Substitutions in an antibody Fv modelled against a GspE N-terminal domain-containing protein

The target was the type II secretion system protein GspE N-terminal domain-containing protein from a Planctomycetota bacterium.

Target sequence: MTTRAPRMKFGQIAIMLGFVDEEQLDEALRVQRETSARGGRHKLLGLVMLELGMIDNAALIEILKRYEELESSVDETL

Starting Fv, numbered sequentially along each chain: VH: QVQLVQSGAEVKKPGASVKVSCKASGYTSTDLGVVWVRQAPGQGLEWMGDLSDYGDQIFYSENFKGRVTMTRDTSTSTVYMELSSLRSEDTAVYYCARISPIWPIVDHWGQGTLVTVSS VL: DIQMTQSPSSLSASVGDRVTITCQASQDVVLQLSWYQQKPGKAPKLLIYYASNLEDGVPSRFSGSGSGQDYTLTISSLQPEDFATYYCLQTHNDTMTFGQGTKLEIK

Structure prediction before any mutation:
């Protein structure tokens, strides 16, 4: 029996892997929205977290790799 | 197997305009982010601007603002860069390159389009 | 705008040498720096992204390091096919800025 798991968003993966908590995620989302509201370049949430010092380079890459794997596994399941 | 195929070489006179196309294949183009970069003979790479896959945001280099227009045709998976009021200093190879949608990095480049502006 | 100062502008080295190329940004680019290789008559090719991550298919003799304003590309044991021009690119703010390039000549 095939099941469809909901797609995990970048922030959910970051919390799942233990790199950030909910308050840090909320702050990063707020900064991302403020940048876009000013007309600035839309920036990946992980880059916002990196710039705020919430995660380091290794954490960013691990979250991005897991995110990419989940996007690919949806295609493979179908 | 993302491929970016650019339109062919152009010879233009000063004051004219040129429109270079960049067609994506092996990729769903409606979300394609594209950077335009030029390289004058014997010179380095120069960012001209980019058309984002996020809400079609466009950023132009201050050095070209006012002379460069970037557009997208989603029905043909093609983006365009038009440079107006050409000068001899605009003689260069013009590249398009993909901005990766997951890893917002410039990762795949077109073959380049030589534009020659002769007085 | 962020200025990128790349050095040296040209470099001659022998096969087997360790080669180091640097880029200095006018402000912190927070690891948002990539390295490209360009061979004559060809489009640039991505080597390193986010300062230190090797693109798939790039030989492991290439490595990147640095943070803040100072970034380095290293080739640990130069090979004949590494003759090329190398560029850094910052993508931190609303603009993108290439370094001036480093032409690497073998021997």
């Amino acid at each position: 029996m095939t099941t469809r798991a909901p797609r995990m968003k970048f922030g959910q993966i970051a919390i799942m892997l233990g790199f950030v908590d909910e308050e840090q995620l909320d702050e990063a989302l707020r900064v991302q929205r403020e940048t876009s509201a000013r007309g600035g370049r839309h920036k990946l949430l992980g880059l916002v977290m990196l710039e705020l010092g919430m995660i380091d380079n290794a954490a960013l890459i691990e979250i991005l790799k897991r995110y990419e794997e989940l996007e690919s596994s949806v295609d493979e399941t179908l | 197997q993302v491929q970016l195929v650019q339109s062919g070489a152009e010879v233009k006179k000063p004051g004219a305009s040129v429109k270079v196309s960049c067609k994506a294949s092996g990729y769903t183009s409606t979300d394609l982010g594209v950077v335009w970069v030029r390289q004058a003979p014997g010179q380095g790479l120069e960012w001209m601007g980019d058309l984002s896959d996020y809400g079609d945001q466009i950023f132009y280099s201050e050095n070209f603002k006012g002379r460069v227009t970037m557009t997208r045709d989603t029905s043909t998976s093609t983006v365009y860069m038009e440079l107006s009021s050409l000068r001899s200093e605009d003689t260069a190879v013009y590249y398009c390159a993909r901005i990766s949608p997951i890893w917002p990095i410039v990762d795949h480049w077109g073959q380049g389009t030589l534009v020659t502006v002769s007085s | 705008d962020i200025q990128m100062t790349q050095s040296p502008s040209s470099l001659s080295a022998s096969v087997g040498d360790r080669v180091t190329i640097t880029c200095q940004a006018s402000q912190d680019v927070v690891l948002q720096l990539s390295w490209y290789q360009q061979k004559p008559g060809k489009a640039p090719k991505l080597l390193i992204y986010y300062a230190s991550n090797l693109e798939d298919g790039v030989p492991s003799r290439f490595s990147g390091s640095g943070s803040g304003q100072d970034y380095t590309l290293t080739i640990s044991s130069l090979q004949p096919e590494d003759f090329a021009t190398y560029y850094c690119l910052q993508t931190h703010n609303d603009t993108m800025t290439f370094g001036q390039g480093t032409k690497l000549e073998i021997k």

All structures and binding effects described here were computed, and none was measured.

The first design changed VL His92 to Asn in CDR-L3, a substitution predicted to disfavor binding relative to the starting Fv. The histidine had lain against target Glu51 and hydrogen-bonded to it, while its backbone bonded to target Lys43. Asparagine is also polar, but the variant could not be placed reliably on the target, so the cause of the decline remained unclear. The starting Fv stayed as the template, the best design so far and the basis for the next substitution.

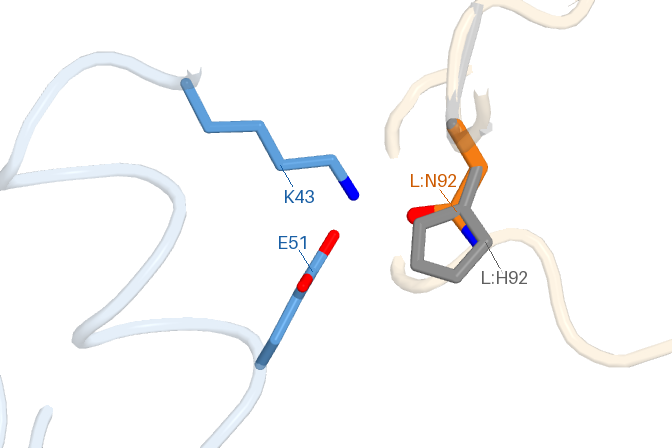
VL His92 to Asn, with the old side chain in gray, the new one in orange and target Lys43 and Glu51 in blue. These views use one predicted model apiece and draw its polar contacts as dashes; a bond that most other predictions lack is treated as absent in the text.

Once VH Gln57 was changed to Phe in CDR-H2, predicted affinity was far lower. The glutamine had hydrogen-bonded to the backbone of target Gly40 and His42, in an exposed loop, and the variant gave no dependable binding geometry. A phenyl ring cannot replace an amide as a partner for backbone groups, which may explain the loss. Gln57 was retained.

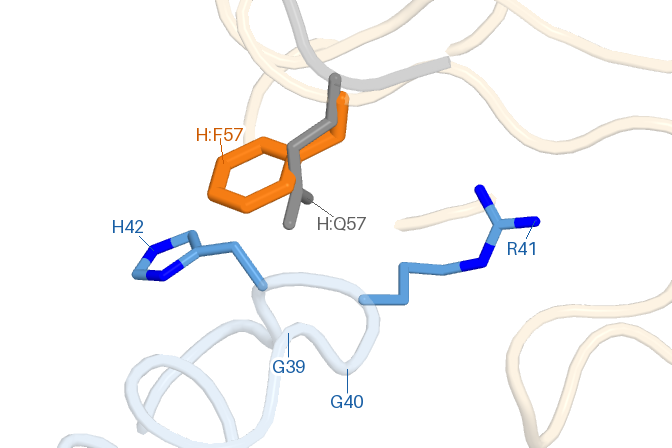
VH Gln57 to Phe, laid onto the template's pose, with target Gly39, Gly40, Arg41 and His42.

Changing VL Tyr50 to Lys in CDR-L2 produced a large decline in predicted binding. The tyrosine had covered target Leu47, Leu60 and Ile61, and its backbone had bonded to target Asn57. The position of the variant on the target was uncertain, but a flexible, charged side chain was probably a poor substitute for a ring on this hydrophobic patch. The substitution was discarded.

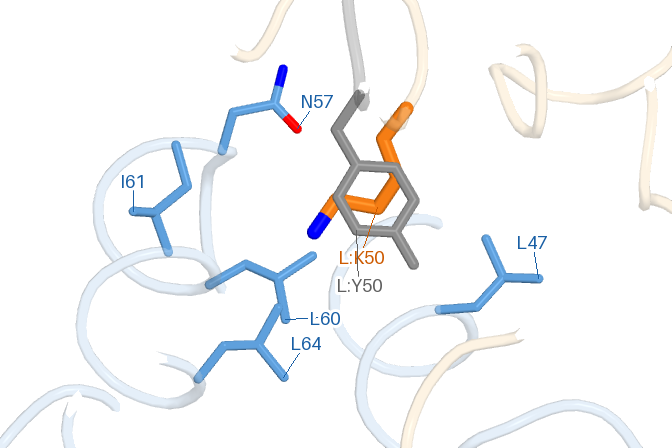
VL Tyr50 to Lys, with target Leu47, Asn57, Leu60, Ile61 and Leu64.

The design carrying VL Ser52 to Asn, also in CDR-L2, roughly matched the template in predicted binding. Both the serine and the asparagine hydrogen-bonded to target Asn57. The larger amide apparently did the same job as the hydroxyl and added nothing, so Ser52 was kept.

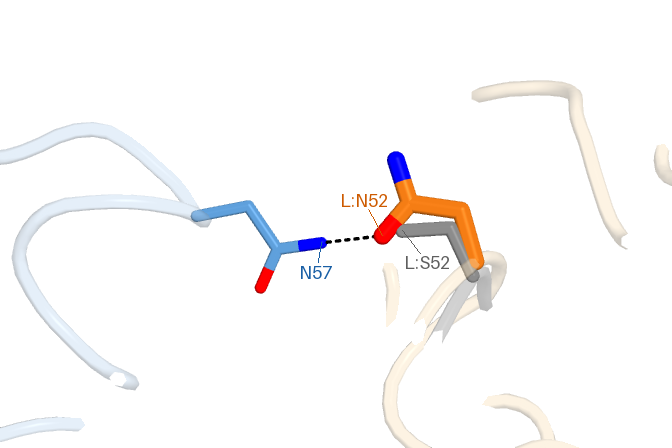
VL Ser52 to Asn, with target Asn57.

The VL Leu31 to Phe mutant, altered in CDR-L1, looked like an improvement in the predictions. Like the leucine, the phenylalanine rested against target Leu50 and Asn57, and its broader, flat surface may have covered them more fully. The gain came even though the hydrogen bond from VL Ser52 to target Asn57 disappeared. This design became the template.

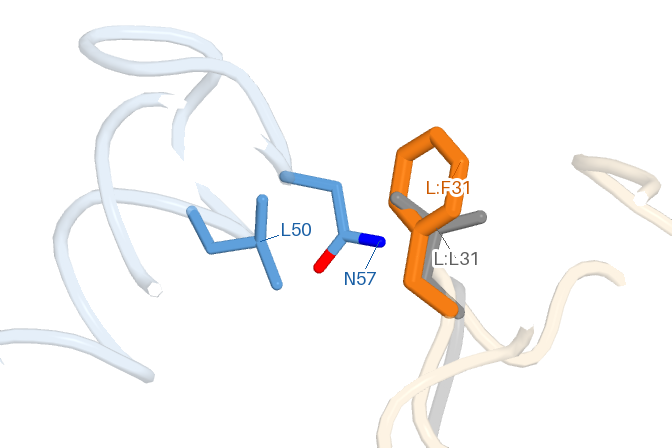
VL Leu31 to Phe, with target Leu50 and Asn57.

VL Asn53 to Thr, within CDR-L2, was predicted to favor binding. Both residues contacted target Ile61, and with threonine present the bond from VL Ser52 to target Asn57 returned. Threonine offers a methyl group suited to an isoleucine neighbor while remaining polar, and either this fit or the restored bond could have contributed. Thr53 was carried forward with Phe31.

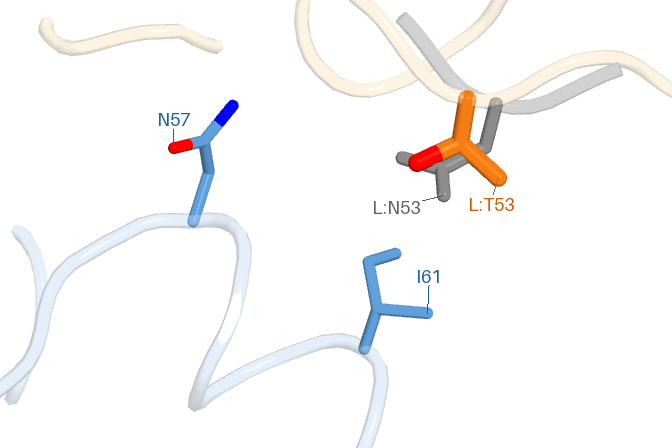
VL Asn53 to Thr, with target Asn57 and Ile61.

With VL Gln32 changed to Trp in CDR-L1, expected affinity was much lower. In the template, the glutamine hydrogen-bonded to target Lys43 and Glu51 and lay against target Leu47. No trustworthy arrangement of the complex emerged with tryptophan. An amide can both accept a hydrogen bond from lysine and donate one to glutamate, whereas the bulky indole can only donate and may also have crowded the site. Gln32 remained.

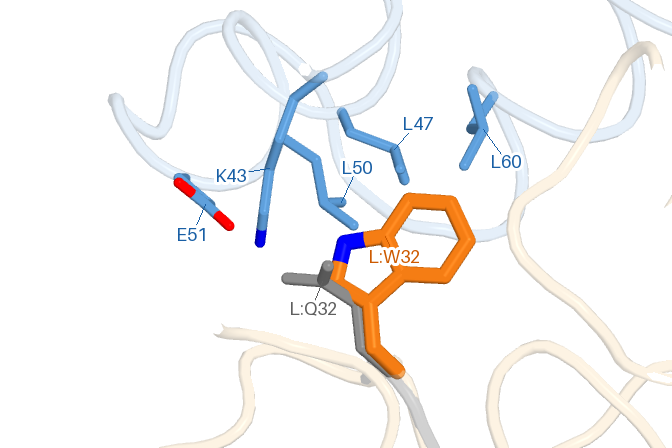
VL Gln32 to Trp, laid onto the template's pose, with target Lys43, Leu47, Leu50, Glu51 and Leu60.

Changing VL Ser52 to Thr gave no appreciable shift in computed binding. Threonine preserved the hydrogen bond to target Asn57, as asparagine had earlier. The position thus seemed to accept small polar side chains about equally, and the template kept its serine.

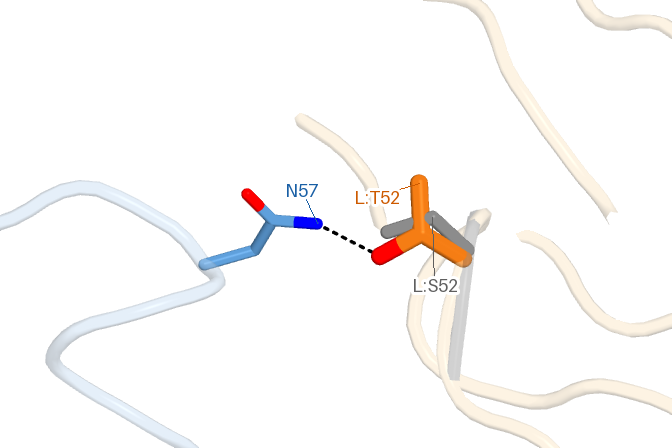
VL Ser52 to Thr, with target Asn57.

The design carrying VL Thr53 to Val fell far short of the template in predicted binding. Valine still touched target Ile61, and VL Tyr50 gained a contact with target Leu64. However, VL Gln32 lost its bond to target Lys43, and the framework residue VL Tyr49 lost contact with target Ile61. Valine resembles threonine in shape but lacks its hydroxyl, so polarity here may have helped to position the surrounding residues. The direct contact did not explain the size of the drop. Thr53 was retained.

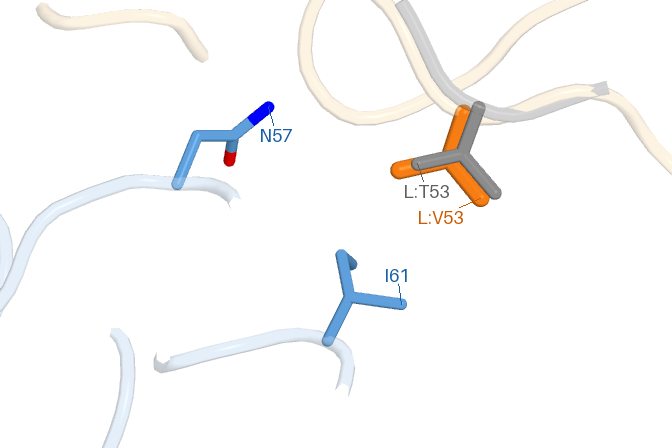
VL Thr53 to Val, with target Asn57 and Ile61.

The VL His92 to Ser mutant appeared about equal to the template in the calculations. Serine kept the backbone bond to target Lys43 but gave up both the hydrogen bond and the packing with target Glu51. Those interactions therefore seemed dispensable, and their loss would be an insufficient explanation for the earlier decline with asparagine. His92 stayed in place.

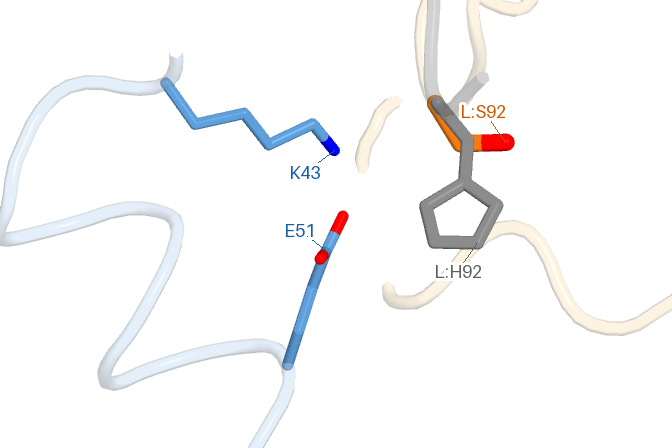
VL His92 to Ser, with target Lys43 and Glu51.

VH Phe59 to Tyr, within CDR-H2, was predicted to disfavor binding strongly. The phenylalanine had lain against target Arg41, and the variant yielded no reliable model of the complex. Since the residues differ only by a hydroxyl, that group may have lacked room or a bonding partner beside the target loop, although no contacts were available to confirm this. Phe59 was kept.

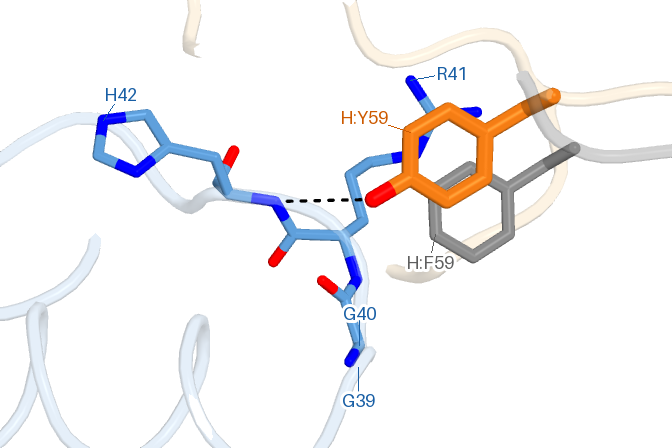
VH Phe59 to Tyr, with target Gly39, Gly40, Arg41 and His42.

Once VL Phe31 was changed to Tyr, predicted affinity was essentially unchanged. The tyrosine met target Leu50 and Asn57 just as the phenylalanine had, and its hydroxyl formed no new bond to the target. The ring itself therefore appeared to be the useful feature at this position. The template retained Phe31.

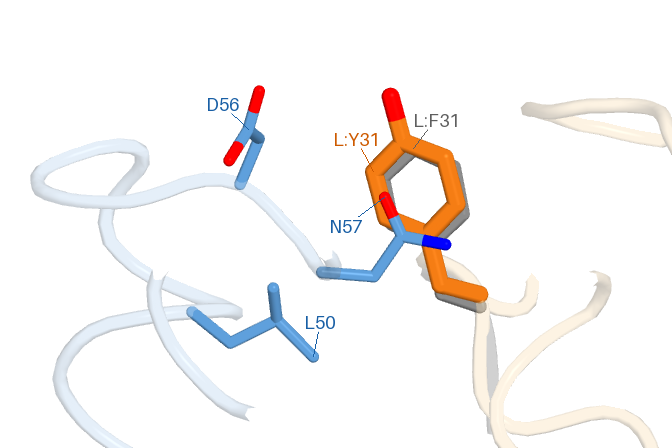
VL Phe31 to Tyr, with target Leu50, Asp56 and Asn57.

Changing VH Trp103 to Tyr in CDR-H3 brought an improvement in predicted binding. The tryptophan had stretched along a target helix, touching Ile61, Leu64, Lys65 and Glu68 and hydrogen-bonding to Glu68. Tyrosine kept the packing with target Leu64 and Glu68 and the hydrogen bond, but no longer reached the others. The smaller ring may have sat more comfortably against the helix, though the contacts alone did not account for the gain. Tyr103 joined VL Phe31 and Thr53 in the template.

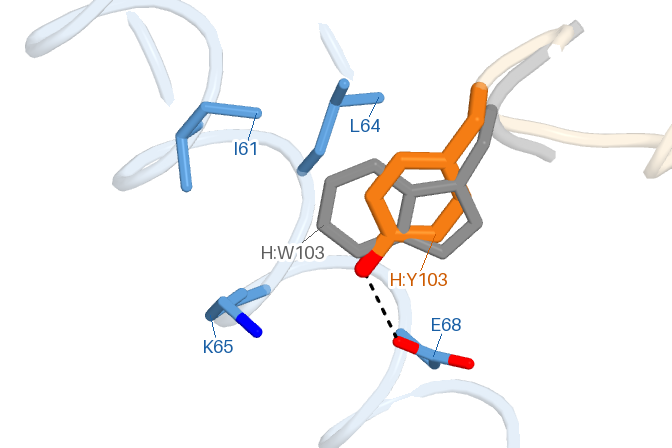
VH Trp103 to Tyr, with target Ile61, Leu64, Lys65 and Glu68.

The design carrying VL Met96 to Tyr in CDR-L3 performed about as well as the template in modelled binding. Methionine had only grazed target Arg41, whereas tyrosine lay against it and formed a hydrogen bond. Meanwhile, VL Tyr50 lost contact with target Ile61, which may have offset the new interactions. The substitution was not adopted.

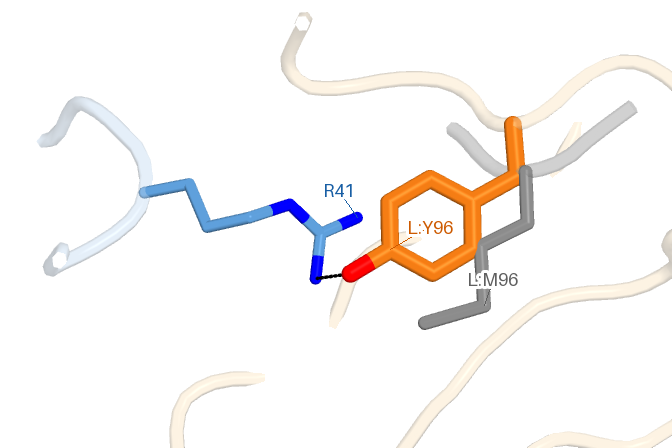
VL Met96 to Tyr, with target Arg41.

The VH Tyr103 to Met mutant looked like a large step backward in the predictions. Methionine contacted target Leu60 and Leu64 but lost both the packing and the hydrogen bond with target Glu68. Elsewhere, VL Val30 lost contact with target Glu51, and VL Gln32 lost its bond to target Lys43. Tryptophan and tyrosine each combine a ring with a hydrogen-bond donor, so hydrophobic contact alone was probably insufficient here. Tyr103 was retained.

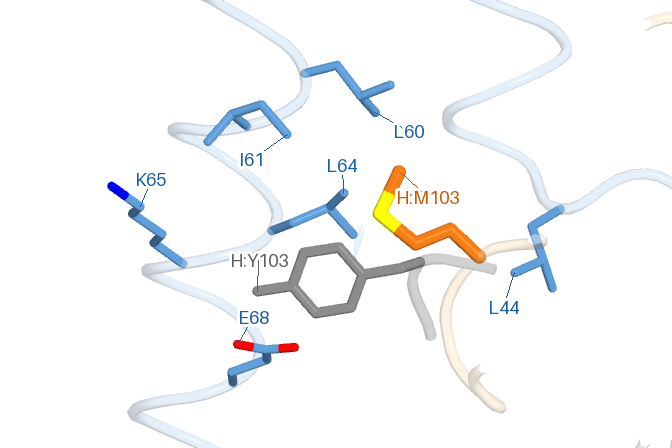
VH Tyr103 to Met, with target Leu44, Leu60, Ile61, Leu64, Lys65 and Glu68.

The best design overall combined VL Leu31 to Phe, VL Asn53 to Thr and VH Trp103 to Tyr. It was predicted to bind far better than the starting Fv, and its interface was modelled with confidence.

Final Fv: VH: QVQLVQSGAEVKKPGASVKVSCKASGYTSTDLGVVWVRQAPGQGLEWMGDLSDYGDQIFYSENFKGRVTMTRDTSTSTVYMELSSLRSEDTAVYYCARISPIYPIVDHWGQGTLVTVSS VL: DIQMTQSPSSLSASVGDRVTITCQASQDVVFQLSWYQQKPGKAPKLLIYYASTLEDGVPSRFSGSGSGQDYTLTISSLQPEDFATYYCLQTHNDTMTFGQGTKLEIK

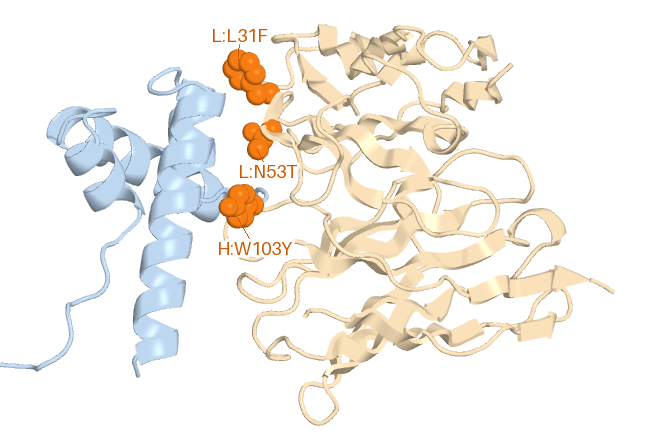
The final complex, with the target in pale blue, the Fv in pale orange and the side chains that differ from the start as orange spheres.

Taken together, the predictions favored aromatic side chains against the target's helices. These were Phe or Tyr at VL 31 beside target Leu50 and Asn57, Tyr at VL 50 over target Leu47, Leu60 and Ile61, and a ring at VH 103 able to cover target Leu64 and bond to Glu68, with Tyr preferred to Trp. Polar residues were favored alongside them: Gln at VL 32 for target Lys43 and Glu51, and Thr at VL 53 beside target Ile61. VL 52 accepted Ser, Asn or Thr, and VL 92 accepted His or Ser, both of which kept the backbone bond to target Lys43.

At the target loop from Gly40 to His42, the predictions favored Gln at VH 57 for backbone bonding and Phe at VH 59 against Arg41. Target Arg41 was also held by a salt bridge from VH Asp50 and by backbone bonds from VL Asn93 and Asp94, although these positions were not varied. The changes to avoid, according to the predictions, were bulky rings in place of the bonding glutamines, Lys at VL 50, Asn at VL 92, an added hydroxyl at VH 59, and nonpolar replacements at VL 53 or VH 103.